A leucine on the target's N-terminal strand stood out in the binding site: aromatic side chains of the binder gathered around it, and the binder's CDR3 loop hydrogen-bonded to its backbone. The target was a YkgJ family cysteine cluster protein from Oscillospiraceae, and the binder was a nanobody. Nothing was assayed; all structures and effects on binding were model predictions.

Target sequence: MTMLLNGLPIREVGMDEQVTYRCDCCGDCCRHVKDAIMLDSIDLCHLARHFNIPASEVIDRYASAVPLDESGYPIFLLNTAGPDDACVFLRNNRCTVQAAKPRACRLYPFTAGPGKKGRELRYYLCLEKPRHFTAGQIRVGSWLREHFSDEDRLFMTGEYDVIPELSKLLRSLPQTKQKRAMTSLLFFRYLSFDPMRPFLPQYAQNNRELMQALQYLASEKEEIT

Starting nanobody: QVQLQESGGGLEQAGDSLRLSCAASGLLFSLYGMGWFRQAPGKEREFVAYINGDGSRTYYTNSVKGRFTISRDNAKNTVYLQMNSLKPEDTAVYYCARQKNFNTIFSEDSADYWGQGTQVTVSS

Predicted starting complex, target first:
Amino acid sequence: MTMLLNGLPIREVGMDEQVTYRCDCCGDCCRHVKDAIMLDSIDLCHLARHFNIPASEVIDRYASAVPLDESGYPIFLLNTAGPDDACVFLRNNRCTVQAAKPRACRLYPFTAGPGKKGRELRYYLCLEKPRHFTAGQIRVGSWLREHFSDEDRLFMTGEYDVIPELSKLLRSLPQTKQKRAMTSLLFFRYLSFDPMRPFLPQYAQNNRELMQALQYLASEKEEIT
Amino acid sequence: QVQLQESGGGLEQAGDSLRLSCAASGLLFSLYGMGWFRQAPGKEREFVAYINGDGSRTYYTNSVKGRFTISRDNAKNTVYLQMNSLKPEDTAVYYCARQKNFNTIFSEDSADYWGQGTQVTVSS
Repeated sequence: MTMLLNGLPIREVGMDEQVTYRCDCCGDCCRHVKDAIMLDSIDLCHLARHFNIPASEVIDRYASAVPLDESGYPIFLLNTAGPDDACVFLRNNRCTVQAAKPRACRLYPFTAGPGKKGRELRYYLCLEKPRHFTAGQIRVGSWLREHFSDEDRLFMTGEYDVIPELSKLLRSLPQTKQKRAMTSLLFFRYLSFDPMRPFLPQYAQNNRELMQALQYLASEKEEIT
Repeated sequence: QVQLQESGGGLEQAGDSLRLSCAASGLLFSLYGMGWFRQAPGKEREFVAYINGDGSRTYYTNSVKGRFTISRDNAKNTVYLQMNSLKPEDTAVYYCARQKNFNTIFSEDSADYWGQGTQVTVSS
């Protein structure tokens, strides 16, 4: 079965699988990435901590907002520049935010998706850059242990649980409440994090507060004008 | 609700060309990748071609590379499949499908809206 991510072929990999791969520091994984690198709240927090600025400023300087789907749920895509559509952080074939790389970049050449139960992750090998696949050997499980933390996994499984419910709730709201819902969503999902504190406890608290705010908004009687 | 409507199918001879269209209703068409699948009689549906939202990336199954071209016109909410050098093996019902969400895996199992299909028949 053909599987694509942003038009690029991928194949599923097992944890015990060995793959041929070597990073040669050519910078190619950071080129031709227009609309390809989503910044989740975890990434915004890591970048905010790295730059010592608010998450809102990370978004303003380095990302562009697009709706995920007809619900209007906002997602943020890392900016690109130049004729190569290169990542805004690429300079002299090196990532300028190496210590705070977004989750998707740390996972390369792999990507992750939802498992059948939503609490499991499935992993895929991205096949776009063939020169990286001519030498070297890595074991998938060992690579993921080193580059994809427990924080990353818990965040991703949390998102697979949370985003479908948020999208459903947003679609159910009348248009008169959409602006208020979107304001709460942006605040709790992206902005209301202290980057100097642990991420996951804030993520869990923010999701609970957001769900309460949206449920309250949904139960509120509409004004007659 | 998004509706997808294929058109342009028909009976052709081997070596001929045919252009399929898929018109999409709904908003935000340019956010979504689109794909073509086909199903020959007695076979499973198979991937043919994909195009991302702004048209900057395409991907083709090996059996159609160099013969088929996928394109899109976002002002008309339409995706096209130009089929050149047709072969009898291209005989199938052709379906268009939409990527479920922006920036997600696209496959037969993950597409969220499908057209009803258009028949293409290629005689030898």

Numbering ran sequentially along each chain, without an antibody scheme. Each step made replacements in the parent sequence, the best nanobody up to that point.

Step 1, p.Tyr59Ala, removed a CDR2 ring that lay against target Leu4 and Pro9. Computed binding went down sharply. The variant could not be placed reliably on the target, so its contacts were unknown, but a methyl group was probably too small to cover these nonpolar residues.

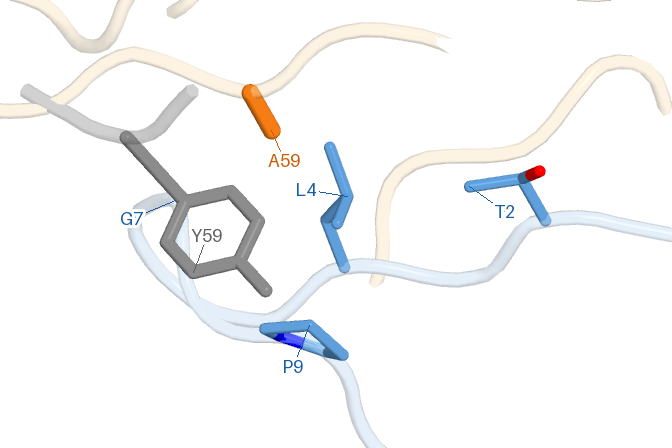
The p.Tyr59Ala replacement, with the old side chain in gray, the new one in orange and target Thr2, Leu4, Gly7 and Pro9 in blue. In every panel, a dashed line is a polar contact in that particular model; the discussion ignores those that don't recur across predictions.

Step 2 combined p.Tyr59Trp with p.Asn101Asp, p.Ile105Leu and p.Phe106Leu in CDR3. In that loop, Asn101 had touched target Leu68, Ile105 had met target Ile10 and Tyr124, and Phe106 had made the backbone bond to target Leu4. The set was predicted to be severely damaging. No dependable complex emerged, leaving the reshaped hydrophobic side chains and the added negative charge as possible causes.

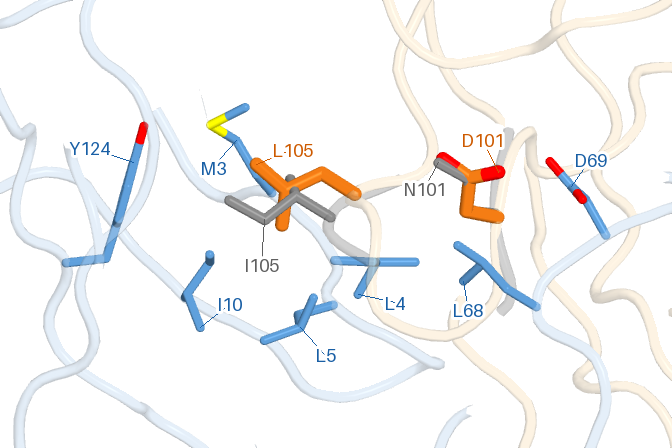
The p.Ile105Leu and p.Asn101Asp replacements, with target residues including Ile10, Leu68, Asp69 and Tyr124.

Step 3 introduced p.Leu31Gln, p.Arg57Tyr, p.Arg98Val and p.Asn103Ser across the three CDRs. The original residues had, respectively, touched target Pro67, bonded to the target His32 backbone, formed a salt bridge with target Glu70 and hydrogen-bonded to target Asn6. The combination was expected to reduce affinity greatly. Its binding geometry was uncertain, although valine could not have preserved the salt bridge.

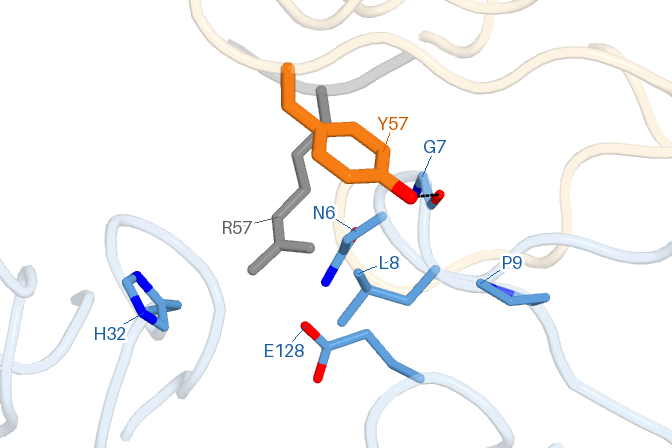
The p.Arg57Tyr replacement near target Asn6 to Pro9, His32 and Glu128.

Step 4 comprised p.Thr58Asn, p.Tyr59Trp, p.Asn103Tyr and p.Ser107Val. Binder Thr58 had grazed target Gly7, while binder Tyr59, Asn103 and Ser107 had engaged target Leu4 and Pro9, Asn6, and Met3, respectively. Computed binding fell steeply. The new Tyr103 reached target Ala36, Met38, Ile75 and Leu77 and bonded to the target Asp35 backbone, but binder Phe102 lost target Val66 and its backbone bond to target Leu68. The tyrosine may have displaced its neighbor, though its effect was not isolated.

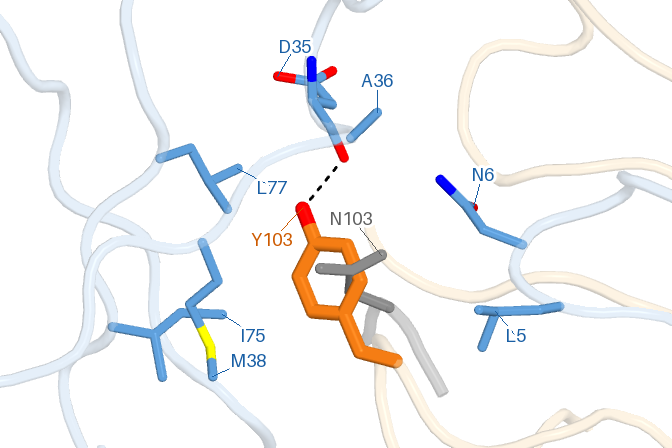
The p.Asn103Tyr replacement among target Asp35, Ala36, Met38, Ile75 and Leu77.

Step 5 made p.Asp54Glu, p.Thr58Ile, p.Phe102Leu and p.Ile105Tyr. In CDR2, Asp54 had sat near the like charge of target Asp35; in CDR3, Phe102 had covered target Val66, Ile75 and Leu77. A large reduction in affinity was predicted. Binder Glu54 paired with target Lys34 but stayed near Asp35, and binder Tyr105 added contacts with target Met3, Leu5 and the Ala112 backbone. Binder Leu102 kept only target Ile75 and lost the backbone bond, which may have contributed to the decline.

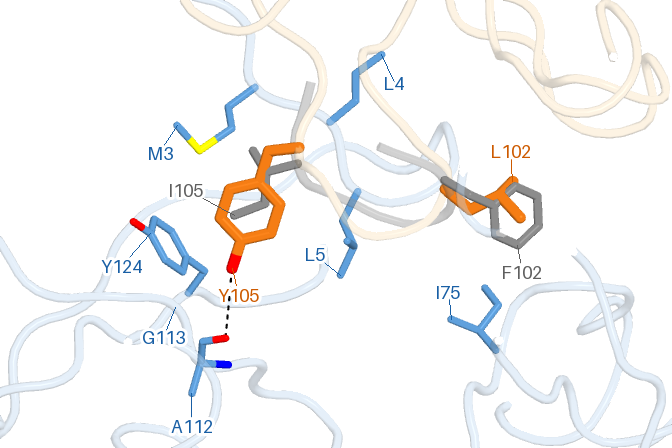
The p.Ile105Tyr and p.Phe102Leu replacements, with target Met3, Leu5, Ile75, Ala112 and Tyr124.

Step 6, p.Ile105Phe, changed only the CDR3 residue resting on target Ile10 and Tyr124. It was predicted to be highly damaging. The ring retained both partners and added target Met3, Leu5 and Gly113, so the contacts did not explain the result. This recess may suit the compact, branched shape of isoleucine, consistent with the earlier sets containing leucine or tyrosine here.

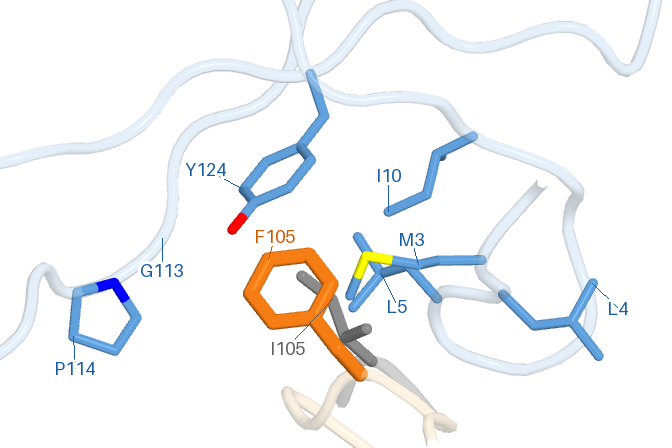
The p.Ile105Phe replacement beside target Met3, Leu5, Ile10, Gly113 and Tyr124.

Step 7 joined p.Leu27Val, p.Tyr32Leu, p.Tyr50Trp and p.Phe106Met. In CDR1, Leu27 had brushed target Glu70, while Tyr32 had lain against it and bonded to its backbone. Binder Tyr50 had covered target Leu4 and Gly7. Computed binding went down. Binder Trp50 added target Asn6, and binder Met106 kept the backbone bond, but binder Leu32 left Glu70 and only skimmed target Leu68 and Asp69. Loss of that ring was one plausible cost.

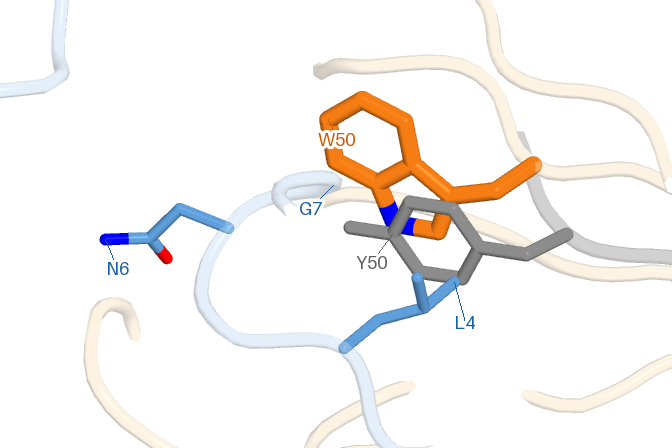
The p.Tyr50Trp replacement with target Leu4, Asn6 and Gly7.

Step 8, p.Tyr32Phe, removed the hydroxyl from the CDR1 residue that bonded to the target Glu70 backbone. The replacement was expected to enhance affinity and entered the parent sequence. Phe32 lay against target Asp69 and Glu70 without the hydrogen bond. The ring was apparently the useful part, and the bond may not have repaid the cost of stripping water from the hydroxyl.

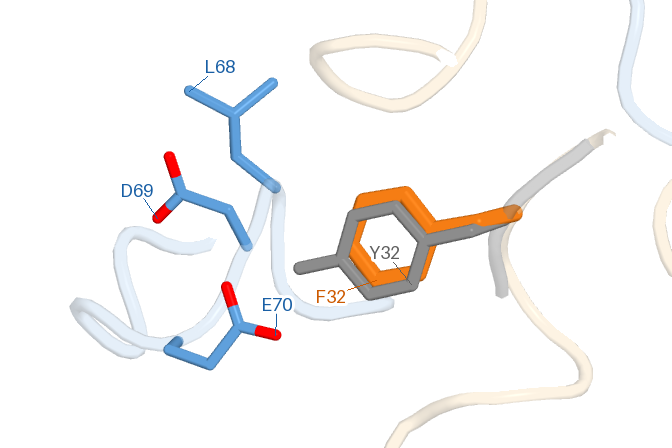
The p.Tyr32Phe replacement beside target Leu68, Asp69 and Glu70.

Step 9, p.Ser107Tyr, enlarged a CDR3 residue in contact with target Met3. It was predicted to be damaging and was not retained. Tyrosine found no new partner, and binder Asn103 lost its bond to target Asn6, suggesting that the extra bulk shifted the loop.

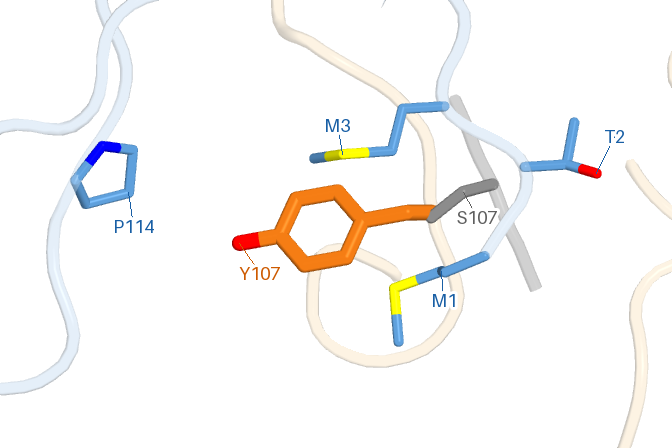
The p.Ser107Tyr replacement with target Met1, Thr2, Met3 and Pro114.

Step 10, p.Asn101Tyr, altered the CDR3 residue leaning on target Leu68. Computed binding was essentially unchanged, and the parent sequence kept asparagine. Tyrosine also reached target Asp69, and binder Asn103 gained a bond to the target Asp35 backbone. The position seemed to have room for a ring without benefiting from it.

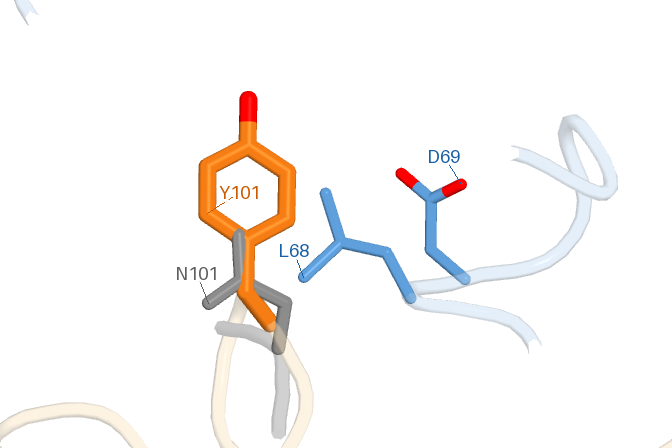
The p.Asn101Tyr replacement next to target Leu68 and Asp69.

Step 11 combined p.Leu31Ile, p.Asp54Asn, p.Asn103Leu and p.Thr104Ser. The old residues had, in order, touched target Pro67, faced target Asp35, bonded to target Asn6 and grazed target Leu4 and Leu5. Computed binding went up, and all four joined Phe32 in the parent sequence. Binder Ile31 added target Asp69, Asn54 hydrogen-bonded to target Asp35, and Leu103 settled against target Met38, Leu68 and Ile75; Ser104 remained peripheral. Relief of charge repulsion and better hydrophobic burial were both plausible reasons, but their contributions could not be separated.

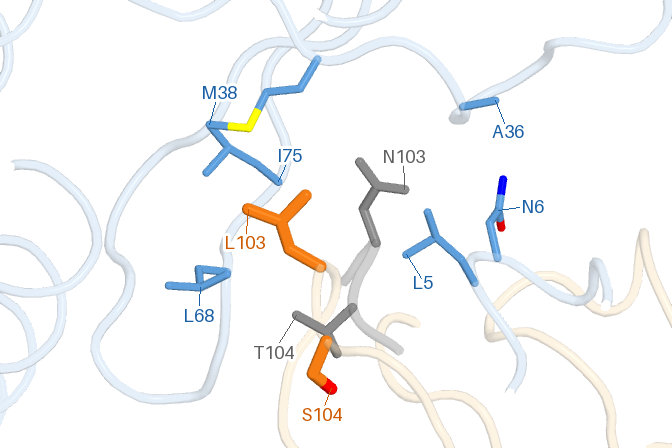
The p.Asn103Leu and p.Thr104Ser replacements, with target Leu5, Asn6, Met38, Leu68 and Ile75.

Step 12, p.Phe106Met, replaced a CDR3 residue that now lay against target Leu4 as well as bonding to its backbone. Affinity was expected to drop substantially. Methionine preserved the bond but not the packing, and binder Arg57 lost its packing against target Asn6 and its bond to target His32. New contacts, including those of binder Glu108 with target Met1 and Thr2, apparently could not substitute for a rigid ring beside Leu4.

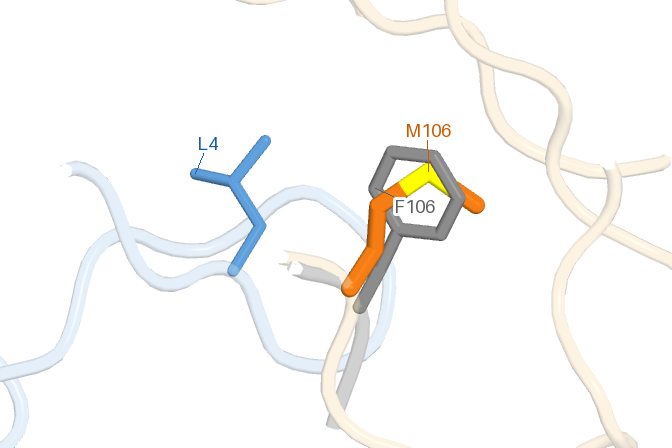
The p.Phe106Met replacement with target Leu4.

Step 13, p.Tyr50Thr, shortened the CDR2 side chain spanning target Leu4 and Gly7. The model predicted severe damage to binding. Threonine still touched Leu4 but no longer reached Gly7. Because glycine leaves its backbone exposed, a broad ring probably covered this spot better than a short branched side chain.

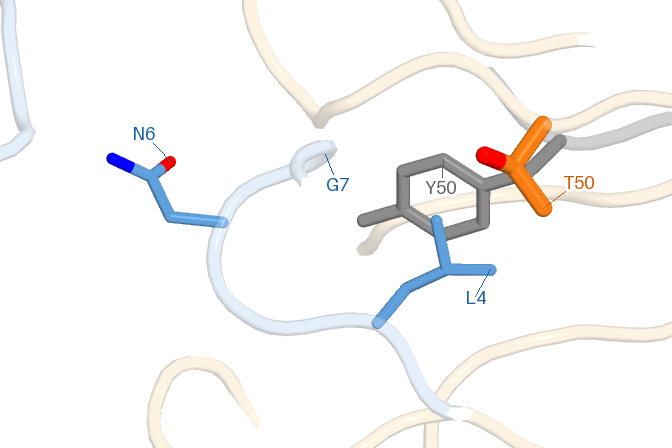
The p.Tyr50Thr replacement near target Leu4, Asn6 and Gly7.

Step 14 introduced p.Leu27Ile, p.Arg57Gln, p.Arg98Ala and p.Asp109Gly. Binder Leu27 had skimmed target Glu70, Arg57 had bonded to the backbones of target Asn6 and His32, Arg98 had paired with target Glu70, and Asp109 had touched target Met1. Computed binding went down markedly. Gln57 kept the Asn6 bond and met target Leu8 but lost His32, and the other new residues made no lasting contact. The missing salt bridge was a likely contributor, though never tested alone.

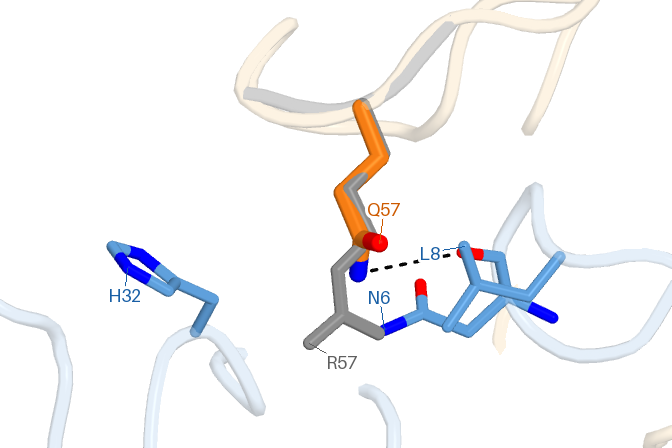
The p.Arg57Gln replacement with target Asn6, Leu8 and His32, the old binder superimposed on the new pose.

Step 15, p.Leu103Met, exchanged the CDR3 side chain nestled against target Met38, Leu68 and Ile75. It was predicted to be tolerated, with no clear gain, so leucine stayed. Methionine touched the same residues, suggesting that the patch accepted either medium-sized nonpolar chain.

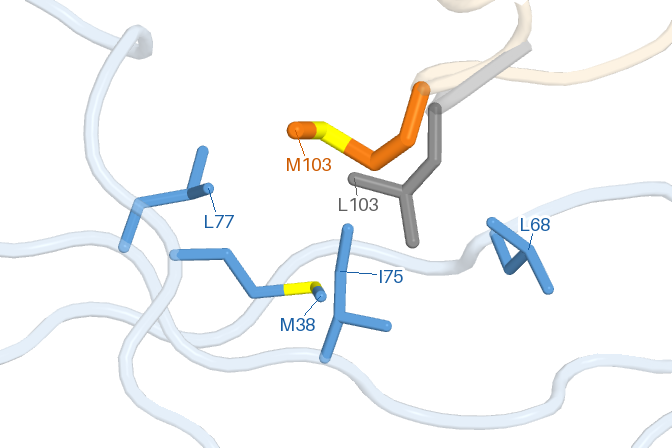
The p.Leu103Met replacement among target Met38, Leu68, Ile75 and Leu77.

Step 16 made p.Asn101Tyr, p.Phe102Val, p.Leu103Phe and p.Glu108Val in CDR3. The first three positions had covered the target surface around Leu68 and Ile75, while Glu108 had lightly touched target Met1. The set was expected to reduce affinity and was not carried forward. Binder Val102 kept its packing and backbone bond with Leu68 but lost target Val66, Ile75 and Leu77. Binder Phe103 moved off Leu68 and Ile75 toward target Asn6, Ala36 and Leu77. Poorer coverage of this hydrophobic surface may have outweighed the contacts gained by binder Tyr101 and Val108.

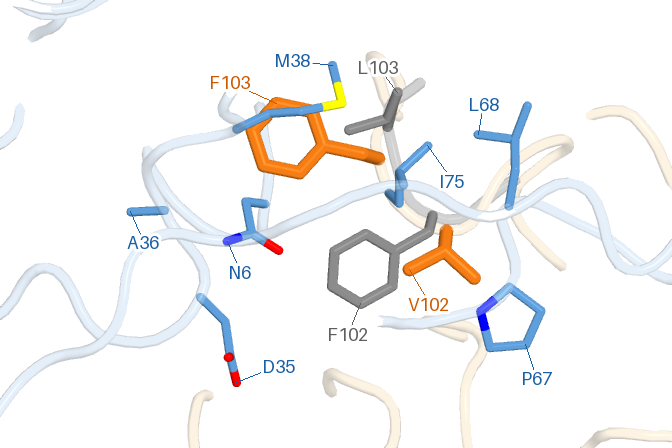
The p.Leu103Phe and p.Phe102Val replacements, with target Asn6, Ala36, Met38, Leu68 and Ile75.

The best design overall came from step 11 and carried p.Leu31Ile, p.Tyr32Phe, p.Asp54Asn, p.Asn103Leu and p.Thr104Ser. Its computed binding was far above that of the starting nanobody, and its interface was predicted with confidence.

Final nanobody: QVQLQESGGGLEQAGDSLRLSCAASGLLFSIFGMGWFRQAPGKEREFVAYINGNGSRTYYTNSVKGRFTISRDNAKNTVYLQMNSLKPEDTAVYYCARQKNFLSIFSEDSADYWGQGTQVTVSS

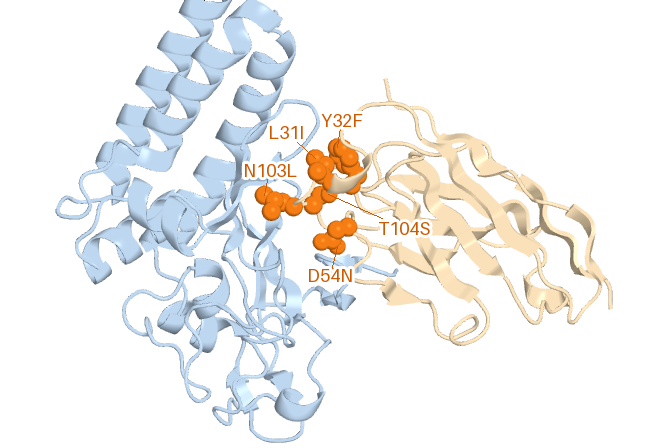
The whole final complex, with the target in pale blue, the binder in pale orange and side chains differing from the start as orange spheres.

Taken together, the predictions favored aromatic side chains around target Leu4, supplied by binder Tyr50, Tyr59 and Phe106. On the hydrophobic surface around target Leu68 and Ile75, they favored binder Phe102, with its backbone bond intact, beside leucine or methionine at 103. Isoleucine was preferred at binder position 105, against target Ile10 and Tyr124, and phenylalanine at 32, against target Asp69 and Glu70. A neutral binder Asn54 opposite target Asp35, and binder Arg57 and Arg98 for backbone bonds and the salt bridge, also appeared favorable, although their support, like that for Phe102, came only from combined replacements. The predictions argued against removing the rings around target Leu4, placing rings at binder positions 105 or 107 and possibly 103, and treating added contacts alone as evidence of a better fit.